Shaping a Helical Minibinder to a DUF6894 Domain Protein

A surface that mixes hydrocarbon with charge poses a chemical problem: a binder must cover the nonpolar groups without leaving the neighbouring polar ones stripped of water and short of partners. The site considered here, on a DUF6894 domain-containing protein from Methylobacterium oxalidis, was such a surface, assembled from a helix, strands and loops rich in acidic residues and histidines. All structures and binding effects below are model predictions, and experiments might show otherwise.

Target sequence: MMLRQWATGAVLTAKTRVPRFFFDIHDGETIHDEEGHNIANLDAARAHARHALSEMLAYELRQGNTPSIRVHVRNEAGAHVLTARGRGEVLIDEAPEGVACTRVENAESGTLSPLDRAAQHAMAAQRAIDADGSAALRHWADMLVWAIERAILRRPNAASRRKPE

Starting binder sequence: DDDDDDELLSEFKRESRKYRYKIILALVNLYHKIKNNDDDDEIEKIIERIIKYSYEYARIKIYYLKKAIGNPKALEALLKYILA

Predicted structure:
């Protein structure tokens, strides 16, 4: 008898989501989330934290930083329920100019994969947007370039198929 | 002075960073709510929050650019960071 009541109540109040989670950011200093976000459950809060952390790391990496960021998630009771932790670095090694005679002869023999061509187009769009002066569009173009470059780094270098002709 | 330039840019980075992160967090939340066909009232609240944070971010940019008036090196450093 009694269990039917709370189940009915849950159905009737489906549009009024009760759970609220608070995402505090720690990157050497603390940024408190005072307003929170209504999120259905802990699994969804985990996905939000992972996704937001990834975007924060990506932004910092584009700025030339080596971020170390924690997303500390609290529930409405103020209890800590999870922490998403991430860090990143970009290491760029340049060939010394004085070793031109030992230059990798087949550097271009790897052929441009479809994803490498996508990166070229994204960088061209990024340059055009920079020339236009749109700060909002530049942000998204930067994220697109970064996402494509990250996808390139994750795959084996096995894009063997070329477009015909 | 070089010390003043570093201090002003460092302060700007600290003050503006929290709104960048708040905007990112809100945009990610918005993306997931749209993907899940969540309540329109919740979507409107998140959009209003993003607008509020974006206004505060712009206000901070203007505040620090005005503080850098008369200091060409600080102004250049701020502009390079803002435009990056």
């Amino acid at each position: 008898m009694m269990l039917r009541q709370w189940a009915t109540g849950a159905v009737l109040t489906a549009k009024t989501r009760v759970p609220r989670f608070f995402f505090d950011i720690h990157d050497g200093e603390t940024i408190h989330d005072e307003e929170g976000h209504n999120i259905a459950n802990l699994d969804a809060a985990r996905a939000h934290a992972r996704h937001a952390l990834s975007e924060m790391l990506a932004y910092e990496l584009r700025q030339g930083n080596t971020p170390s960021i924690r997303v500390h998630v609290r529930n409405e009771a103020g209890a800590h329920v999870l922490t998403a932790r991430g860090r990143g670095e970009v290491l760029i090694d340049e060939a010394p100019e004085g070793v031109a005679c030992t230059r990798v002869e087949n550097a271009e023999s790897g052929t441009l994969s479809p994803l490498d061509r996508a990166a070229q187009h994204a960088m061209a769009a990024q340059r055009a947007i920079d020339a236009d002066g749109s700060a909002a569009l530049r942000h998204w173009a930067d994220m697109l370039v970064w996402a494509i470059e990250r996808a390139i780094l994750r795959r084996p270098n096995a894009a063997s198929r070329r477009k015909p002709e | 002075d070089d010390d003043d330039d570093d201090e002003l840019l460092s302060e700007f980075k600290r003050e503006s960073r929290k709104y960048r992160y708040k905007i990112i967090l809100a945009l990610v939340n918005l993306y997931h709510k749209i993907k899940n066909n969540d309540d329109d009232d919740e979507i409107e609240k998140i959009i209003e929050r993003i607008i509020k944070y974006s206004y505060e971010y712009a206000r901070i940019k203007i505040y620090y650019l005005k503080k850098a008036i008369g200091n060409p090196k600080a102004l250049e450093a701020l502009l390079k960071y803002i435009l990056a």

The binder had 84 residues in three helices. Helix 1 lay across the site, while helix 2 reached the target loop from E35 to N38. Each candidate was made from the best design so far, called the incumbent, and compared with it.

1. The N29->S/E76->G variant's affinity probably rose above that of the starting design. Binder N29, in helix 1, had hydrogen-bonded to target H37 and rested against both H37 and H48. Serine instead made a backbone hydrogen bond with target H48, and binder L25 gained contact with target I25. The smaller residue may have let the helix seat more closely. Position 76, in helix 3, had no steady contact in either form, although its mutation could not be excluded as a contributor. Both mutations were carried forward.

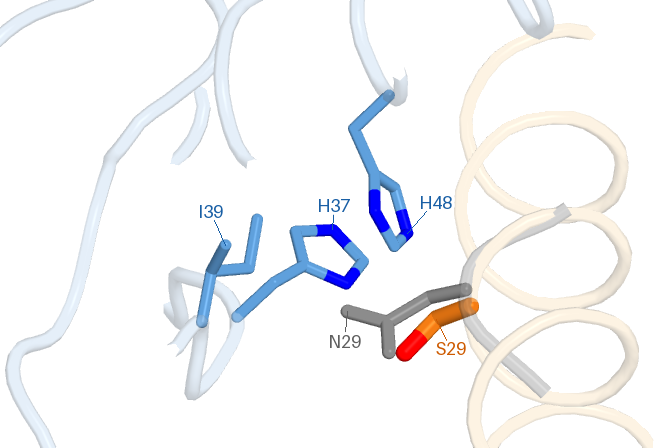
Binder N29->S beside target H37, I39 and H48, with the old side chain in gray, the new one in orange and target residues in blue. In every panel, a dashed line is a polar contact in that particular model; only those that persist from model to model count as bonds in the text.

2. For L25->M/V28->G/S29->A, the predicted classification was affinity-reducing. Binder M25 kept leucine's contacts with target F23 and I25, trading M56 for H37, H48 and A52. Binder V28 had fitted against H48, H51 and A52 on the target helix, whereas glycine only grazed the two histidines. Binder A29 touched target H37 but lacked the backbone bond to H48. Binder Y31 and H32 also lost their hold on target H51, and binder K52 its salt bridge to target E35. Glycine, which leaves a cavity and destabilizes helices, was a plausible cause, though not an isolated one. The incumbent stayed.

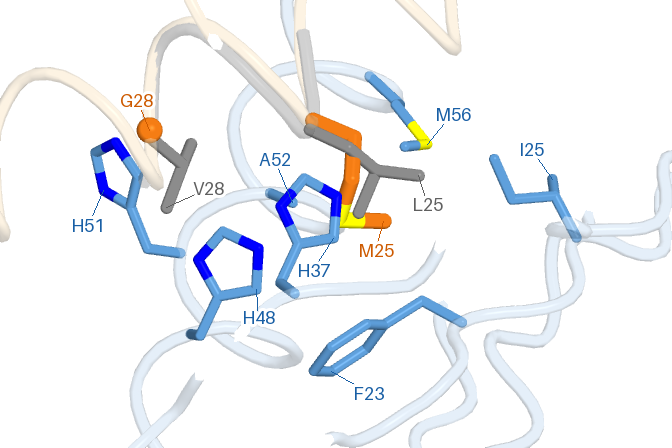
Binder L25->M and V28->G among target F23, I25, H37, H48, H51, A52 and M56.

3. In the Y21->I/K33->S variant, the modelled bond with the target was about as strong as in the incumbent. Isoleucine preserved binder Y21's nonpolar contacts with target I25, I31 and M56, but could not reproduce its hydrogen bonds to D27 and E60. Binder S33 gave up lysine's bond to the backbone of target N38. New hydrogen bonds from binder S29 to target H37 and H48, and added contact between binder E42 and target N38, may have compensated. Neither mutation was kept.

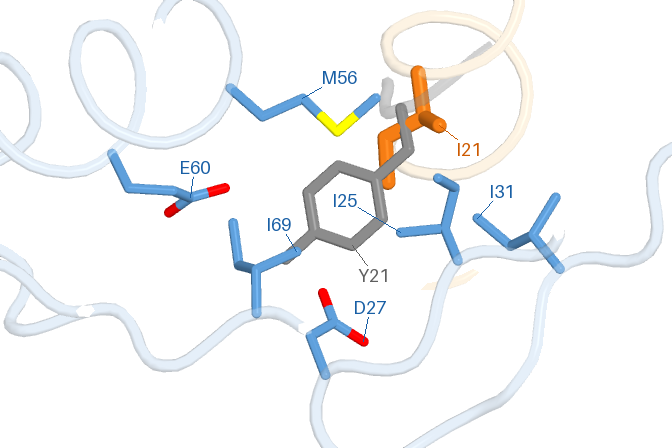
Binder Y21->I with target I25, D27, I31, M56, E60 and I69.

4. Introduced into the binder, R20->H/K52->R/L79->I improved the predicted affinity. Binder R20 had lain against target Y59 and formed a salt bridge with E60. Histidine surrendered that bridge but stayed against Y59 and hydrogen-bonded to it. In helix 2, binder R52 maintained lysine's salt bridge to target E35, while position 79 in helix 3 remained without steady contact. The pose shifted, and binder Y21 gained side-chain packing with target E60. A more compact neighbour for Y59 may have helped, but credit could not be divided. This candidate became the incumbent.

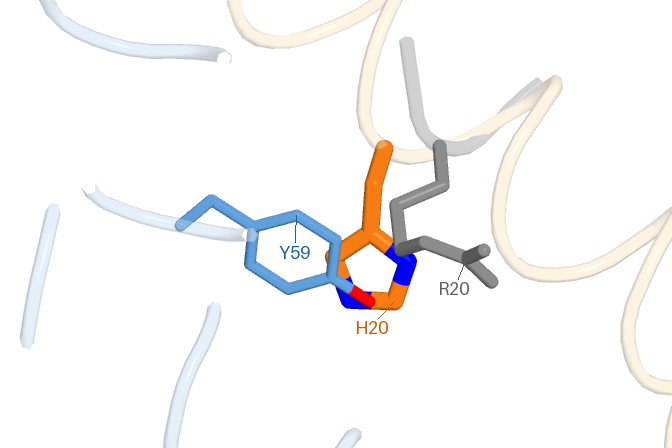
Binder R20->H beside target Y59, with the old binder laid onto the new pose.

5. The E42->F/R49->M variant's affinity probably sank far below the incumbent's. Both positions lay in helix 2, where binder E42 had hydrogen-bonded to target N38, and binder R49 had paired with target E35 and bonded to the backbone of G36. The model could not place the variant reliably, so its contacts were unknown. Two nonpolar side chains presumably left this polar loop without suitable partners. The candidate was discarded.

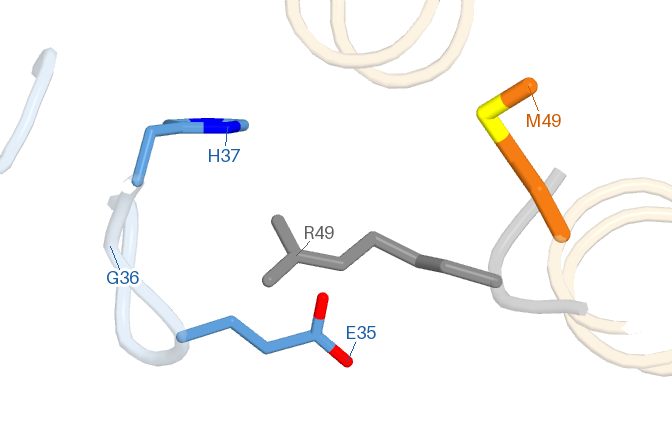
Binder R49->M near target E35, G36 and H37.

6. The mutant Y21->L/R49->K was classified by prediction as strongly affinity-reducing. Binder L21 still touched target I25, I31 and M56 but lost D27 and E60. Binder K49 reached target E35 and the G36 backbone, yet no longer formed the salt bridge. In the shifted pose, binder R17 gained a bridge to target E60, while binder L25 lost target I25 and H48. Since isoleucine at 21 had been tolerated in candidate 3, suspicion fell on the loss of arginine, whose broad guanidinium group can serve several acceptors at once. Leucine's different shape could also have mattered. The incumbent was retained.

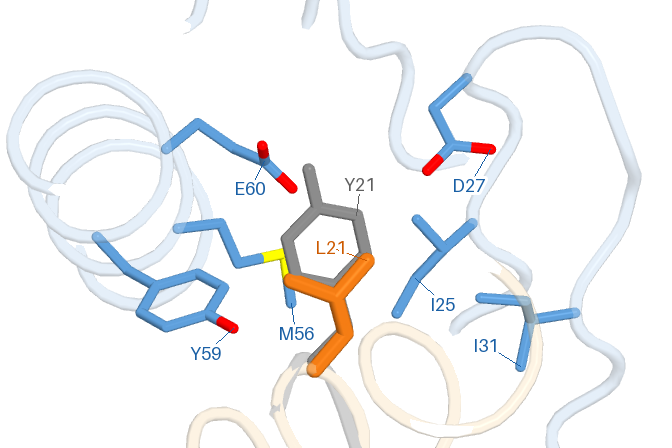
Binder Y21->L with target I25, D27, I31, M56, Y59 and E60, the old binder laid onto the new pose.

7. In the R14->Q/V28->A variant, the computed bond with the target was weaker than in the incumbent. Glutamine at binder position 14 reduced a salt bridge with target E29 to a hydrogen bond. Binder A28 touched the same target residues as valine, H48, H51 and A52, with less hydrocarbon to fill the space. Either change could have outweighed a new contact between binder H32 and target H48. Both were dropped.

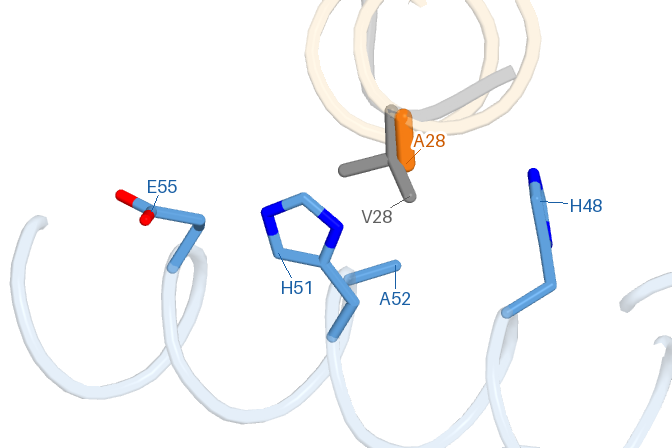
Binder V28->A facing target H48, H51, A52 and E55.

8. With L27->R/N36->D/K45->E in the binder, predicted affinity was roughly conserved. Binder L27 had made no steady contact, but arginine reached from helix 1 to form a salt bridge with target E55. Binder positions 36 and 45 stayed clear of the target. The bridge may have been worth little, or the extra negative charge may have offset it near an acidic site. The incumbent was unchanged.

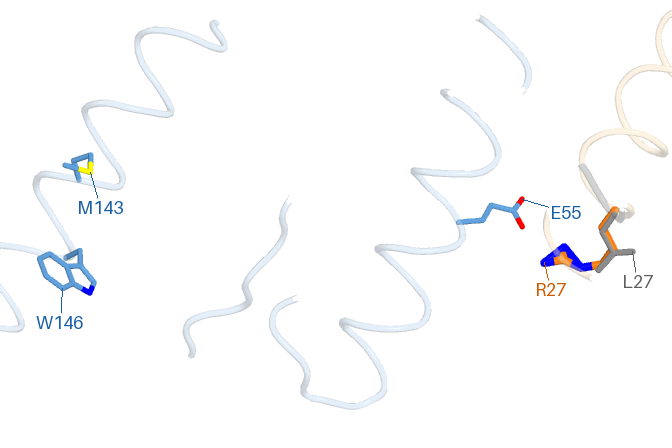
Binder L27->R with target E55, M143 and W146.

9. The D4->E/S16->A variant's affinity probably stayed level with the incumbent's. Binder position 4, near the start of helix 1, had no steady contact before or after, and alanine at 16 removed only a glancing touch on target Y59. The pose moved and binder R17 gained a salt bridge to target E60, without evident benefit. These peripheral mutations were not adopted.

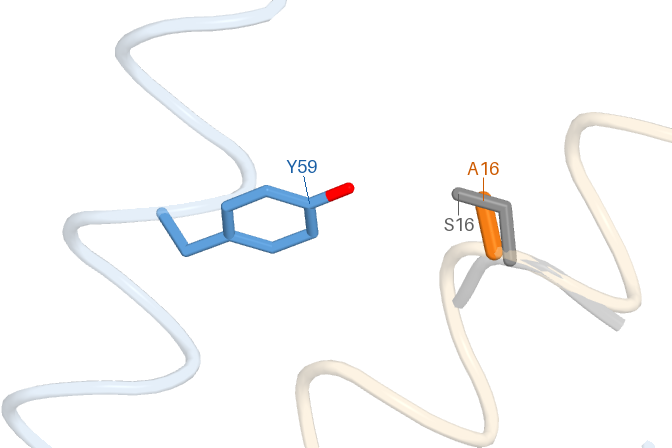
Binder S16->A near target Y59.

10. For S10->A/V28->I/H32->N, the predicted classification was affinity-reducing. Binder position 10 remained outside the interface. Binder I28 met the same three target residues as valine, while N32 lost histidine's hydrogen bond to target H51 and merely brushed H48. The pose shifted, bringing binder L25 to target A52 but separating it from I25; binder S29 lost target H48, and binder Y31 lost H51. The larger isoleucine may have displaced the helix, or asparagine may have been too short to hold it. The incumbent stayed.

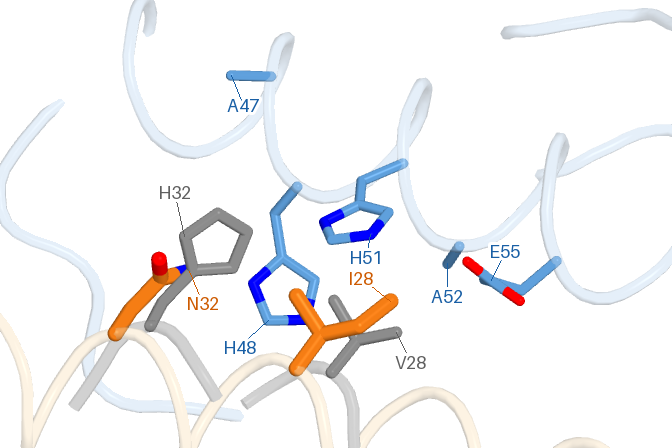
Binder V28->I and H32->N along target A47, H48, H51, A52 and E55.

11. In the L25->Q/I82->T variant, the bond with the target was expected to be about as strong as in the incumbent. Binder Q25 stayed against target F23 and hydrogen-bonded to its backbone and to H48, but relinquished leucine's contacts with I25 and M56. The pose shifted and binder S29 lost its bond to target H48; position 82 in helix 3 made no steady contact in either form. Well-partnered polar atoms apparently made up for lost nonpolar packing. Neither mutation was carried forward.

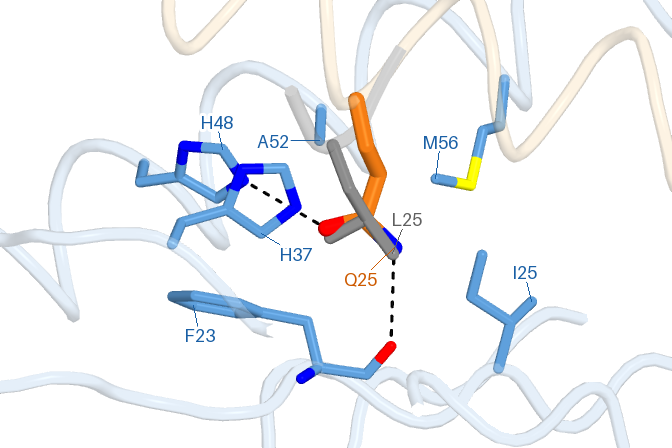
Binder L25->Q among target F23, I25, H37, H48, A52 and M56.

12. Introduced together, Y21->M/L25->K/K61->L severely compromised the predicted affinity. No dependable arrangement of the complex emerged. Binder Y21 and L25 had jointly covered the target's nonpolar patch around F23, I25, I31 and M56, whereas K61 in helix 2 had no steady contact. Burying a lysine charge, costlier than burying neutral glutamine, while also removing the tyrosine offered a likely explanation. The candidate was set aside.

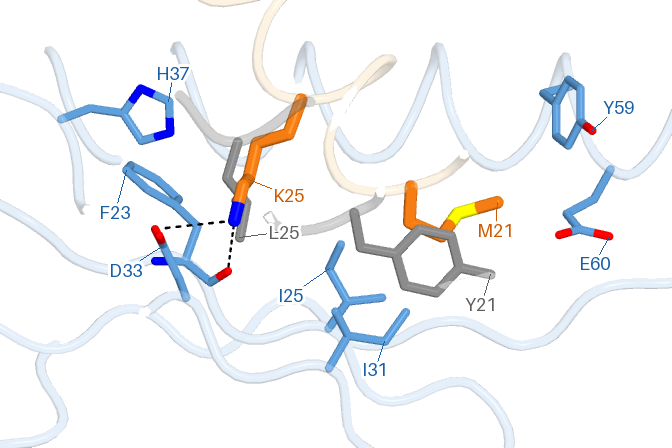
Binder Y21->M and L25->K with target F23, I25, I31, D33, H37, Y59 and E60.

13. The I24->W/Y57->F variant's affinity probably fell far below the incumbent's. Binder I24 had nestled against A52, E55 and M56 on the target helix, but tryptophan retained only E55. The indole was probably too bulky for that space. Binder position 57, in helix 2, had no steady target contact, though an effect on the binder's own fold remained possible. The incumbent was kept.

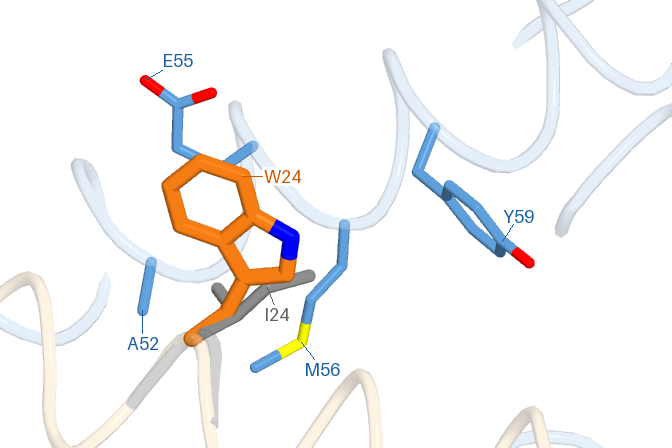
Binder I24->W against target A52, E55, M56 and Y59.

14. The mutant H20->E/L27->R was classified by prediction as affinity-enhancing. Binder E20 still lay against target Y59, without histidine's hydrogen bond, and binder R27 again bridged to target E55. The pose shifted, and binder Y81 in helix 3 gained a hydrogen bond to target Y59. Arginine at 27 had brought no net gain in candidate 8, so the improvement may have depended on E20, on the new pose, or on omitting the earlier acidic mutations. Both mutations entered the incumbent.

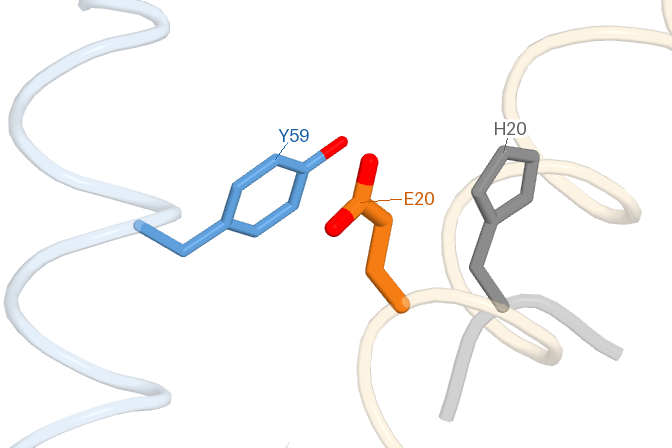
Binder H20->E beside target Y59.

15. In the R27->A/K33->Y variant, the modelled bond with the target was weaker than in the incumbent. Binder A27 could not reach target E55, whereas Y33 preserved lysine's hydrogen bond to the backbone of target N38. Binder Y81 lost its bond to target Y59, although binder S29 gained one to target H37. The result suggested that R27 was useful in this setting, without clearing Y33. The incumbent stood.

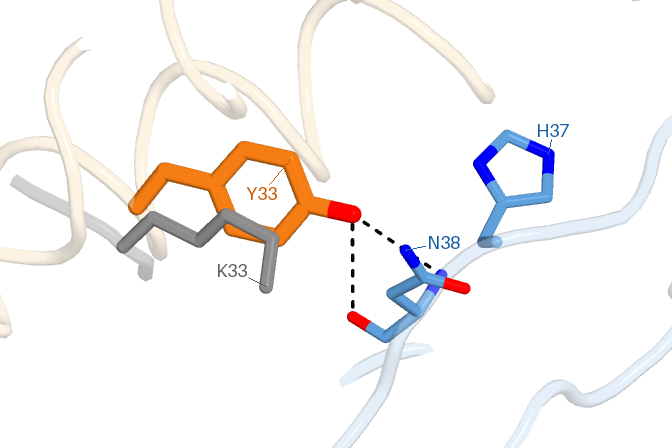
Binder K33->Y near target H37 and N38.

Candidate 14 was the best design overall, with far better predicted binding than the start and a confidently modelled interface. Its mutations were R20->E/L27->R/N29->S/K52->R/E76->G/L79->I.

Final binder sequence: DDDDDDELLSEFKRESRKYEYKIILARVSLYHKIKNNDDDDEIEKIIERIIRYSYEYARIKIYYLKKAIGNPKALGALIKYILA

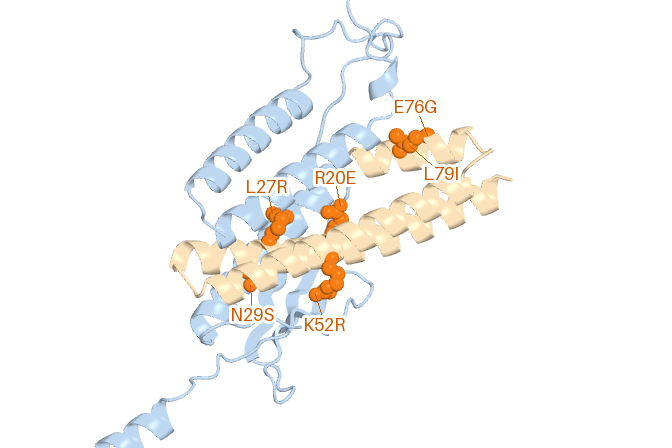
The whole final complex, with the target in pale blue, the binder in pale orange and side chains that differ from the start as orange spheres.

The predictions favored a closely fitted centre on helix 1, although no mutation was tested alone. Binder Y21, I24 and L25 covered the target's nonpolar patch, with isoleucine tolerated at 21 and neutral glutamine at 25. Along the target helix, the preferred binder residues were valine at 28, a small serine at 29 and histidine at 32 to bond with target H51. Around this centre, the favored design met target acids with arginines: binder R14 for E29, R17 for D27, R27 for E55, and R49 and R52 for E35. Polar binder residues K33 and E42 served target N38, while binder E20 and Y81 engaged target Y59. The predictions argued against great bulk at binder position 24, a smaller or larger residue at 28, a buried charge at 25 and, particularly, replacing R49, even with lysine.